Recognition of a helix-turn-helix protein by a minibinder

The site on this helix-turn-helix domain containing protein from Pseudomonadota posed a problem of mixed chemistry. A loop placed phenylalanines directly beside acidic residues, while the neighbouring helices mingled leucines and a tyrosine with charged side chains. A partner had to cover nonpolar surface while accommodating polar groups that would otherwise bond to water.

Target sequence: MTDTKTERLRQSDTLNPRPDAVTDPLFQDSEFFDPHDLLQVRYEMVRCAIRGAPLKEAAARFGLSVPTCVRVNRAFREGGLQGLVPQRRGPRGAHKVTPEILAFVQQYLDDHEPIGSRRLVPLIEARFGVRIHPRSLDKARAKKTAGRR

Starting sequence of the 63-residue minibinder: MNEKYIDLLAKELGISKEEFLSKLSKAKISKEDFESSLSKYEDNFEEVLEDLTEIFKMRFLEQ

Predicted structure:
């Protein structure tokens, strides 16, 4: 059970490979602020940057590169806390909107009230076991509609 | 001493203080260490309350 937290961090891709590089005082004597948890480390780095710390200093304090800090700060502004979580690599980019998925979507919309792509994505995941980004679905739906008029 | 952090977080989470403390105990985080750690935010705690609430949900409530 002692490595249960580490396993959860690894599975969510939030295990910090360099916890020893985190020198910020919040992480030095805390059971809650864990330098192994990349989500917490990135959040506190973003807080420092928002409050005016130079990115070079924030990067050093949290054991991150400056380019990483730039990218993470932008992701936080765009997506909040969820932007601090690395994107899943497995099915990412490998899951195109297939003709089978489009057929399922069309049949659903024929049989039910119209819903947007954000609400269709969980249905696709339930039916096909894959996660499609709503933007990818929007693009595929728009292309199909334009090509079929 | 500084029980206000737990009261505020439990209230924001919509759970009892007892349930909040139970979740911390399951994660092996003592009440005293938790309060001491959060006291390092000093006057800034209210600025981070919503974010800390979401972090707590992500790490401790959705098991």
């Amino acid at each position: 059970m002692t490595d249960t937290k580490t396993e959860r961090l690894r599975q969510s891709d939030t295990l910090n490979p360099r916890p020893d590089a985190v020198t910020d005082p919040l992480f030095q004597d805390s059971e809650f602020f864990d330098p192994h948890d990349l989500l917490q480390v990135r959040y506190e780095m973003v807080r420092c940057a928002i409050r005016g710390a130079p990115l070079k200093e924030a990067a050093a304090r949290f054991g991150l590169s400056v380019p990483t800090c730039v990218r993470v700060n932008r992701a936080f502004r765009e997506g909040g806390l969820q932007g601090l979580v690395p994107q899943r690599r497995g099915p990412r980019g490998a899951h195109k909107v297939t003709p089978e998925i489009l057929a399922f979507v069309q049949q659903y919309l024929d049989d039910h009230e119209p819903i947007g792509s954000r609400r269709l994505v969980p249905l696709i995941e339930a039916r096909f076991g894959v996660r499609i980004h709503p933007r990818s679905l929007d693009k595929a739906r728009a292309k199909k509609t334009a090509g079929r008029r | 001493m500084n029980e206000k952090y737990i009261d505020l977080l439990a209230k924001e989470l919509g759970i009892s203080k007892e349930e909040f403390l139970s979740k911390l105990s399951k994660a092996k985080i003592s009440k005293e260490d938790f309060e001491s750690s959060l006291s390092k935010y000093e006057d800034n705690f209210e600025e981070v309350l919503e974010d800390l609430t979401e972090i707590f949900k992500m790490r401790f409530l959705e098991q």

All structures and binding outcomes described here were computed, not measured. Each trial made substitutions in the working design, the best binder so far, and was judged against it. Substitutions were carried forward only where stated.

Trial 1 made p.Asp33Trp in binder helix 3. The aspartate lay against target Ser30 and Glu31, hydrogen bonding to the Glu31 backbone despite their like charges. The binder with tryptophan was predicted to be a weaker hit than the starting design. It could not be placed reliably, but a bulky ring may have suited this polar loop poorly.

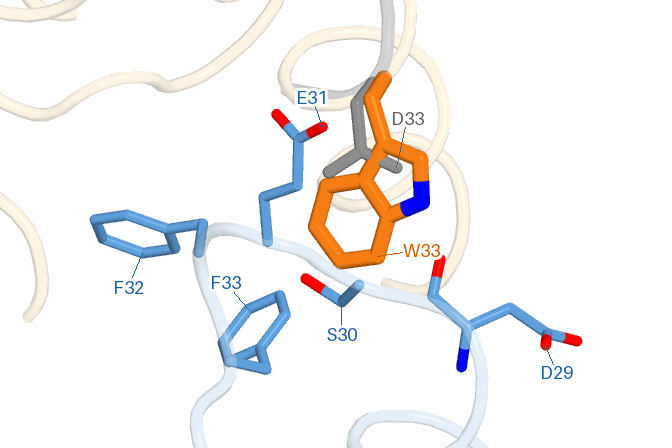
The p.Asp33Trp variant is overlaid on the earlier pose near target Ser30 and Glu31, with the old side chain gray, the new one orange and target residues blue. Throughout, dashed lines are the polar contacts of just the one model drawn; the text follows the consensus of the predictions, so the two can differ.

Trial 2 made p.Ala10Ser in binder helix 1, where alanine had no persistent contact with the target. The computed effect was highly favorable for binding, and the substitution was kept. Serine made no lasting contact either, so the interface did not explain the gain.

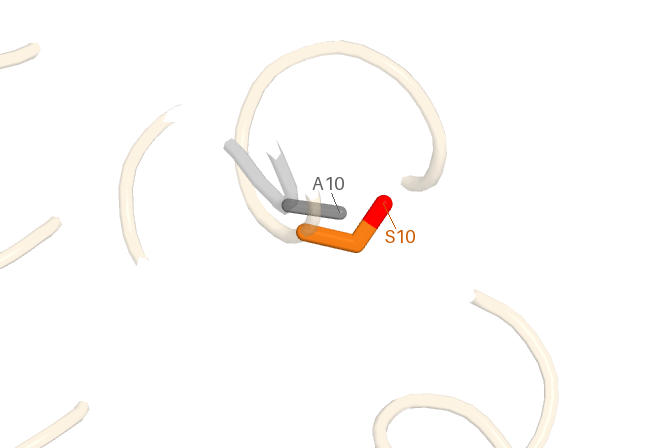
The p.Ala10Ser site is shown, with no target residue near enough to draw.

Trial 3 combined p.Ile29His and p.Arg59Met. The isoleucine touched target Glu31 and Phe32, while the arginine formed a salt bridge with target Asp37, hydrogen bonded to Thr14 and leaned on Leu39. By prediction, the pair severely impaired binding. No dependable complex emerged, and lost nonpolar contact, lost charge pairing or both could have been responsible.

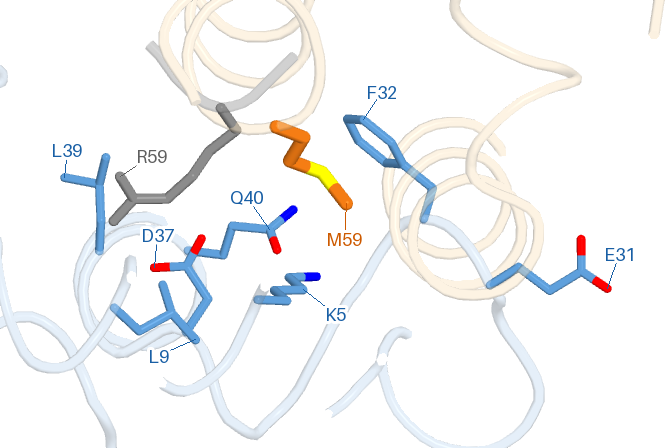
The p.Arg59Met substitution is overlaid on the earlier pose near target Asp37 and Leu39.

Trial 4 paired p.Leu38Tyr with p.Glu54Pro. The leucine rested on target Phe32 and Phe33, and the glutamate on target Leu81. As for predicted binding, the variant ended up far worse. Its placement was uncertain. Tyrosine might have crowded the phenylalanines, or proline might have distorted binder helix 4.

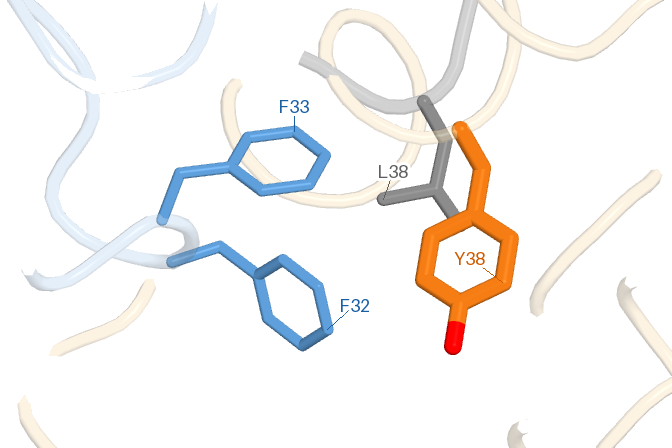
The p.Leu38Tyr substitution appears beside target Phe32 and Phe33.

Trial 5 made p.Asp33Ser and p.Glu62Asp. The aspartate sat against the similarly charged target Glu31, and the glutamate grazed target Arg8. For this variant, binding was expected to be stronger, and both substitutions entered the working design. Binder Ser33 hydrogen bonded to the target Glu31 backbone, binder Asp62 had no stable partner, and binder Ile55 gained contact with target Leu39. Relief of charge repulsion was plausible, although neither substitution was tested alone.

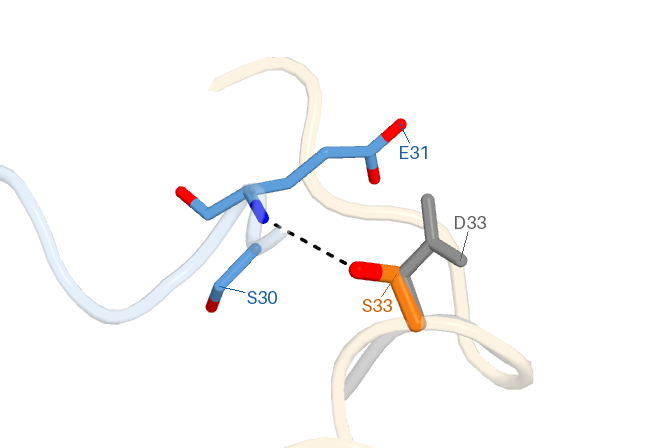
The p.Asp33Ser substitution appears beside target Ser30 and Glu31.

Trial 6 made p.Tyr41Glu in binder helix 3. The tyrosine lay against target Phe33, Glu44 and Arg47 and hydrogen bonded to Glu44. The modelled effect on binding was strongly negative. No trustworthy geometry resulted, but the exchange presumably removed aromatic packing and brought a negative charge toward target Glu44.

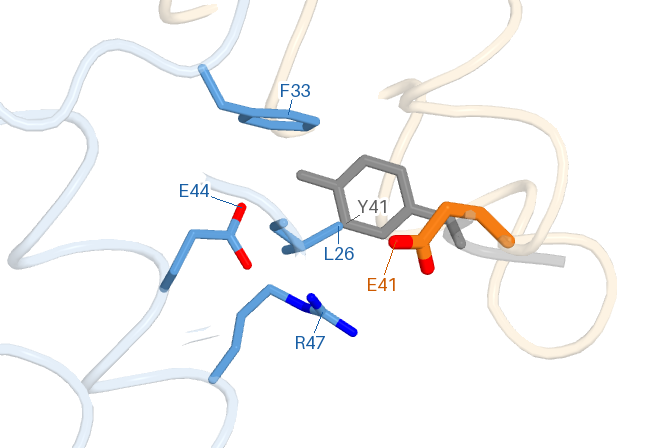
The p.Tyr41Glu variant is overlaid on the earlier pose near target Phe33, Glu44 and Arg47.

Trial 7 made p.Phe60Leu in binder helix 4, replacing a ring that met target Phe32. The binder with leucine was computed to be a much weaker hit. Leucine held no steady contact, and binder Ile55 lost touch with target Leu39. The smaller side chain seemed unable to reach the target's ring.

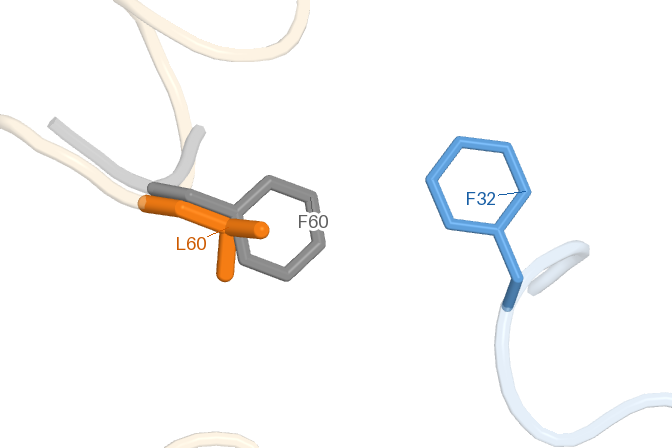
The p.Phe60Leu substitution is shown with target Phe32.

Trial 8 made p.Ser33Asn, where serine touched target Glu31 and bonded to its backbone. The predicted effect was highly favorable, and asparagine was carried forward. It hydrogen bonded to the backbone of target Asp29 and Glu31 and lay against Ser30 and Glu31. Elsewhere, binder Lys40 bonded to the target Pro25 backbone, and binder Tyr41 and Met58 reached target Leu26 and Val85, respectively. The neutral amide apparently matched the loop backbone and helped seat the wider interface.

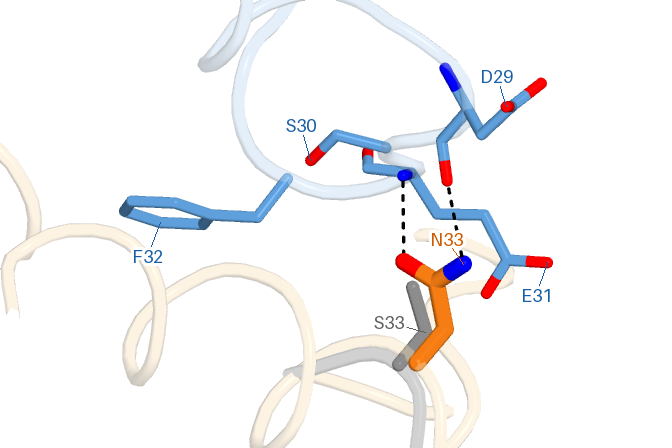
The p.Ser33Asn substitution is shown with target Asp29, Ser30 and Glu31.

Trial 9 made p.Ser30Lys in a binder loop, where serine hydrogen bonded to target Glu31 through both backbone and side chain. According to the prediction, lysine impaired binding. It kept the backbone bond and formed a salt bridge with that glutamate, but binder Asn33, Asp51 and Ile55 lost contact with target Ser30, Leu81 and Leu39, respectively. The new ion pair may not have repaid the looser packing.

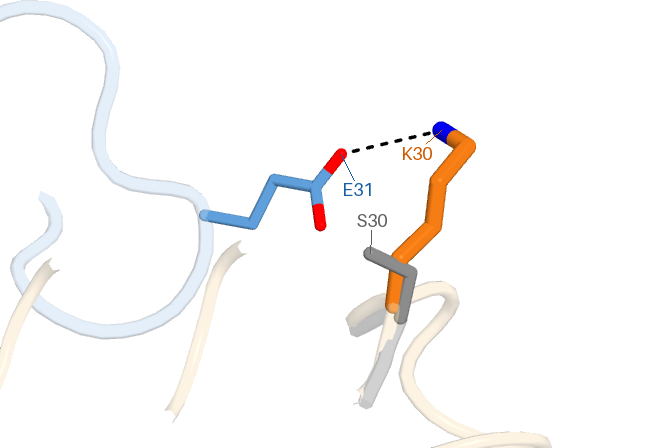
The p.Ser30Lys substitution appears beside target Glu31.

Trial 10 combined p.Ser30His and p.Arg59Asn, replacing the serine bonded to target Glu31 and the arginine that engaged target Thr14, Asp37 and Leu39. With this pair, the modelled binder ended up binding far worse. Histidine preserved the bonds to Glu31. Asparagine hydrogen bonded to target Asp37 and, through its backbone, to Arg8, but the salt bridge and the Thr14 and Leu39 contacts vanished. This pointed toward the missing arginine without isolating it.

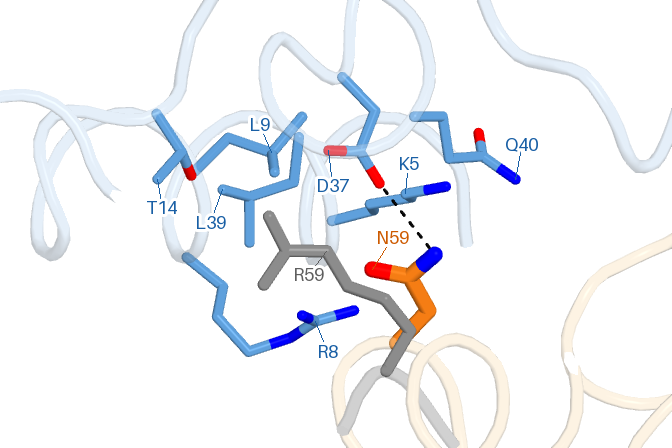
The p.Arg59Asn substitution is shown with target Arg8, Thr14, Asp37 and Leu39.

Trial 11 joined p.Ile29Arg to p.Arg59Met, removing the isoleucine on target Glu31 and Phe32 and the arginine paired with target Asp37. Binding was expected to be far weaker than the working design's. The arrangement remained unresolved. Sharing p.Arg59Met with trial 3 suggested a common cause, but both variants had also lost binder Ile29.

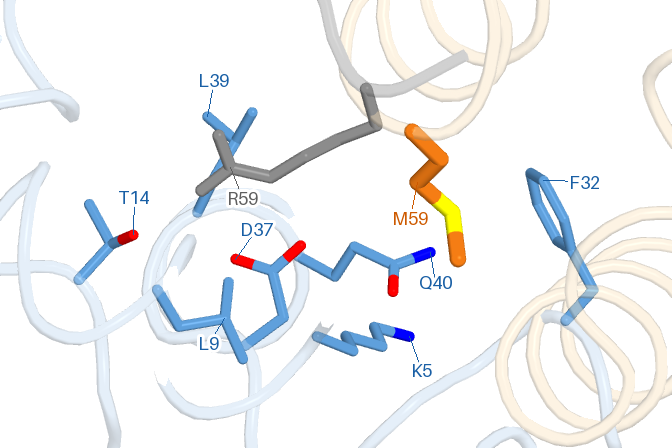
The p.Arg59Met substitution is overlaid on the earlier pose near target Thr14, Asp37 and Leu39.

Trial 12 made p.Glu47Asp, shortening a side chain in binder helix 4 that formed a salt bridge with target Arg51. The computed effect on binding was neutral, and glutamate was retained. Aspartate preserved the bridge, although binder Asp51 lost contact with target Leu81. Charge seemed to matter more than length here.

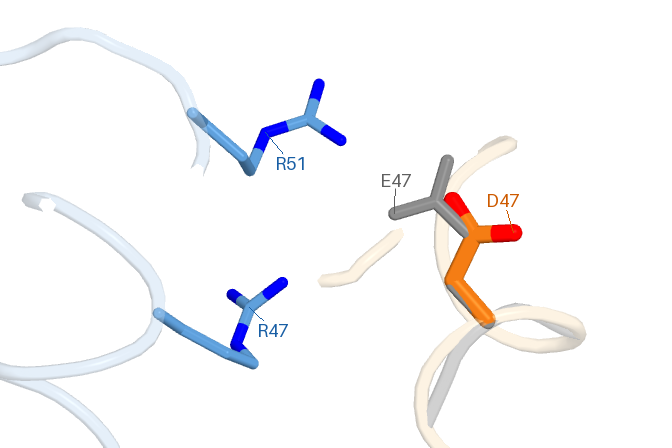
The p.Glu47Asp substitution appears beside target Arg47 and Arg51.

Trial 13 paired p.Asn33Gly with p.Gln63Glu. The asparagine bonded to the backbone of target Asp29 and Glu31, and the terminal glutamine brushed target Arg8. This binder was predicted to be a weaker hit. Glycine scarcely reached target Glu31 and the new glutamate found no regular partner, while binder Ser37 gained bonds to the backbone of target Glu31 and Phe32. These may have partly offset the missing amide, although the substitutions were not separated.

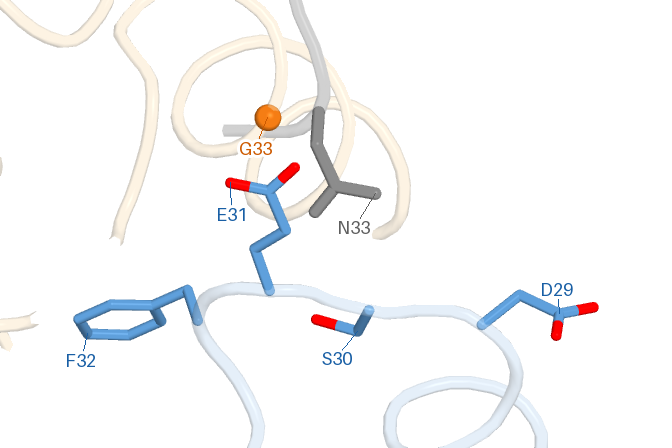
The p.Asn33Gly substitution is shown with target Asp29 through Phe32.

Trial 14 made p.Ile29Gln and p.Ile55Ala. The first isoleucine touched target Glu31 and Phe32, and the second target Leu39, Tyr43 and Leu81. The modelled effect was highly unfavorable for binding. No convincing placement was found, and reduced hydrophobic contact at either patch could have contributed.

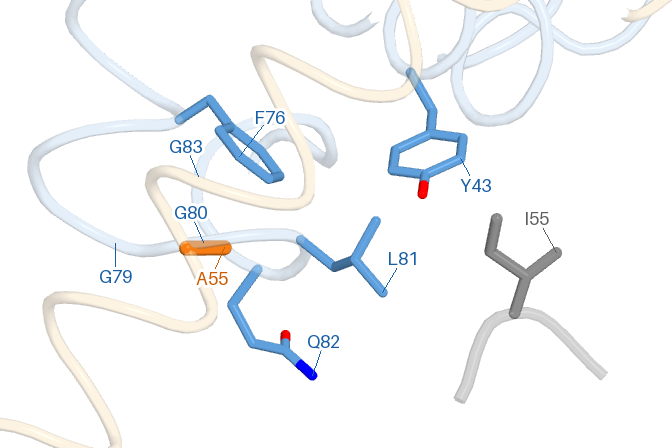
The p.Ile55Ala substitution is overlaid on the earlier pose near target Tyr43 and Leu81.

Trial 15 made p.Asn33Glu, exchanging the amide bonded to the target loop backbone for a longer acid. The calculation indicated that this greatly impaired binding. Glutamate touched target Glu31 without those bonds, and binder Lys40, Tyr41 and Ile55 lost their respective contacts with target Pro25, Leu26 and Leu39. A carboxylate, unable to donate hydrogen bonds, probably fitted the acidic loop poorly.

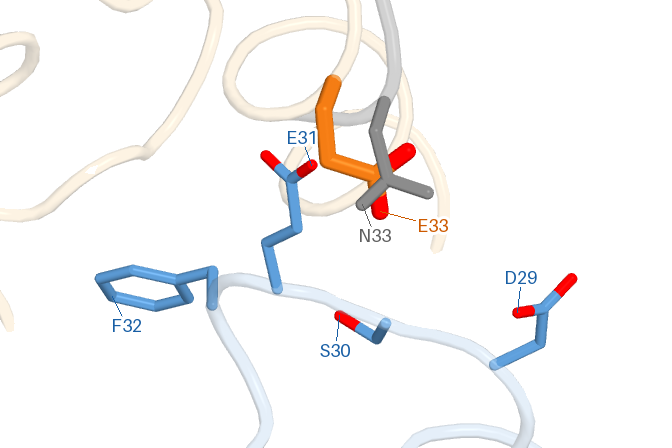
The p.Asn33Glu substitution appears beside target Asp29 through Phe32.

Trial 16 made p.Asp51Ile in binder helix 4. The aspartate hydrogen bonded to target Tyr43 and rested against it and Leu81. As for isoleucine, the binder ended up binding worse in the prediction. The new residue touched target Tyr43 and Phe76, and gains elsewhere included a salt bridge from binder Glu47 to target Arg47. However, binder Ile55 left target Tyr43 and Leu81, and binder Met58 left target Val85. These losses and the missing hydrogen bond apparently outweighed the gains.

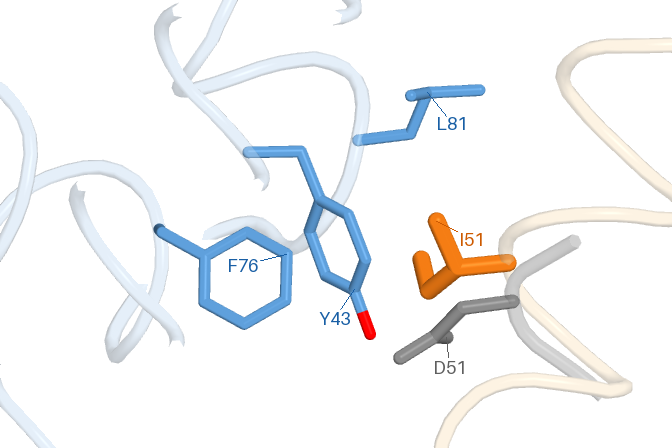
The p.Asp51Ile substitution is shown with target Tyr43, Phe76 and Leu81.

Trial 17 made p.Phe34Lys in binder helix 3, where the ring lay against target Phe32. For this variant, binding was expected to be much weaker. Its contacts could not be established, but a charged, flexible chain was probably a poor replacement for aromatic surface.

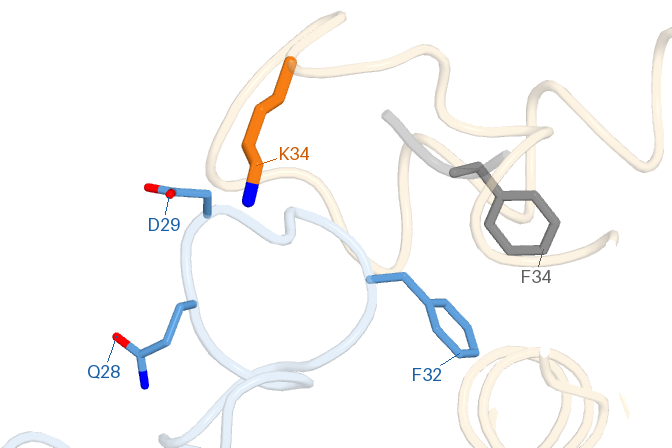
The p.Phe34Lys variant is overlaid on the earlier pose near target Gln28, Asp29 and Phe32.

Trial 18 made p.Asn33Asp, restoring the starting residue in place of the amide bonded to the backbone of target Asp29 and Glu31. The predicted effect on binding was strongly negative. Aspartate lacked those bonds and sat near the like charge of Glu31, while binder Ile55 and Met58 lost target Leu39 and Val85. Because aspartate and asparagine are nearly identical in shape, charge and hydrogen bond donation were the likely causes.

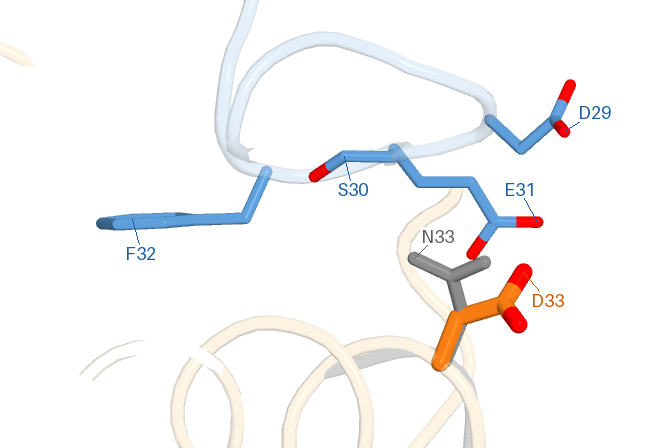
The p.Asn33Asp substitution appears beside target Asp29, Ser30 and Glu31.

Trial 19 made p.Asn33Phe, replacing the same backbone-bonded amide with a ring. The binder with phenylalanine was modelled as a far weaker hit. The ring touched target Glu31 without hydrogen bonding, binder Ser30 lost its side-chain bond to that residue, and binder Lys40 released the backbone of target Pro25 and Gln28. Although binder Val48 gained contact with target Tyr43, bulk seemingly could not replace polar recognition.

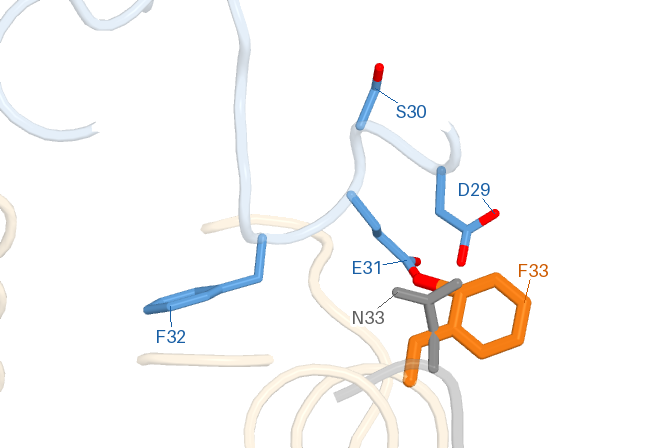
The p.Asn33Phe substitution is shown with target Asp29 through Phe32.

The best design overall came from trial 8 and carried p.Ala10Ser, p.Asp33Asn and p.Glu62Asp relative to the start. It was predicted to bind far better than the starting design, with a confidently modelled interface.

Final sequence: MNEKYIDLLSKELGISKEEFLSKLSKAKISKENFESSLSKYEDNFEEVLEDLTEIFKMRFLDQ

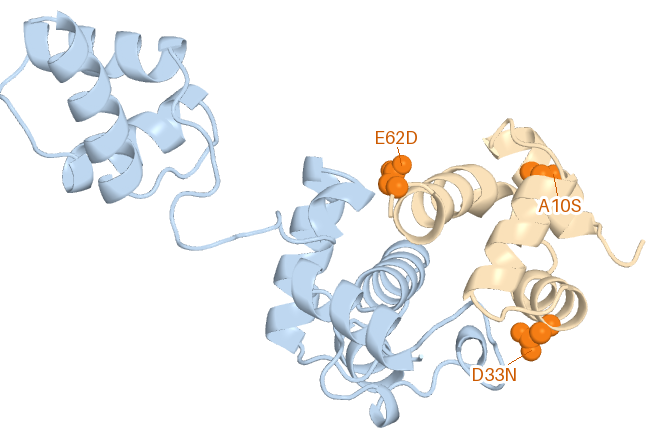
The final complex is shown with the target pale blue, the binder pale orange and side chains differing from the start as orange spheres.

The predictions favored a binder that met the target's acidic loop with small, neutral hydrogen bonding groups, above all asparagine at binder position 33, supported by serine at 30. They favored aromatic rings at binder positions 34 and 60 against target Phe32, and tyrosine at 41 against target Phe33 and Glu44. Aspartate at binder position 51 suited target Tyr43, and either acid at 47 served target Arg51. Binder Ile29, Leu38 and Ile55 supplied nonpolar contact and binder Arg59 paired with target Asp37, although these were altered only in double substitutions. Serine at binder position 10 was favored for reasons the contacts did not reveal.

The choices to avoid, by the same predictions, were acids or large rings at binder position 33, lysine at 30, isoleucine at 51, and replacement of the interface aromatics with smaller or charged side chains.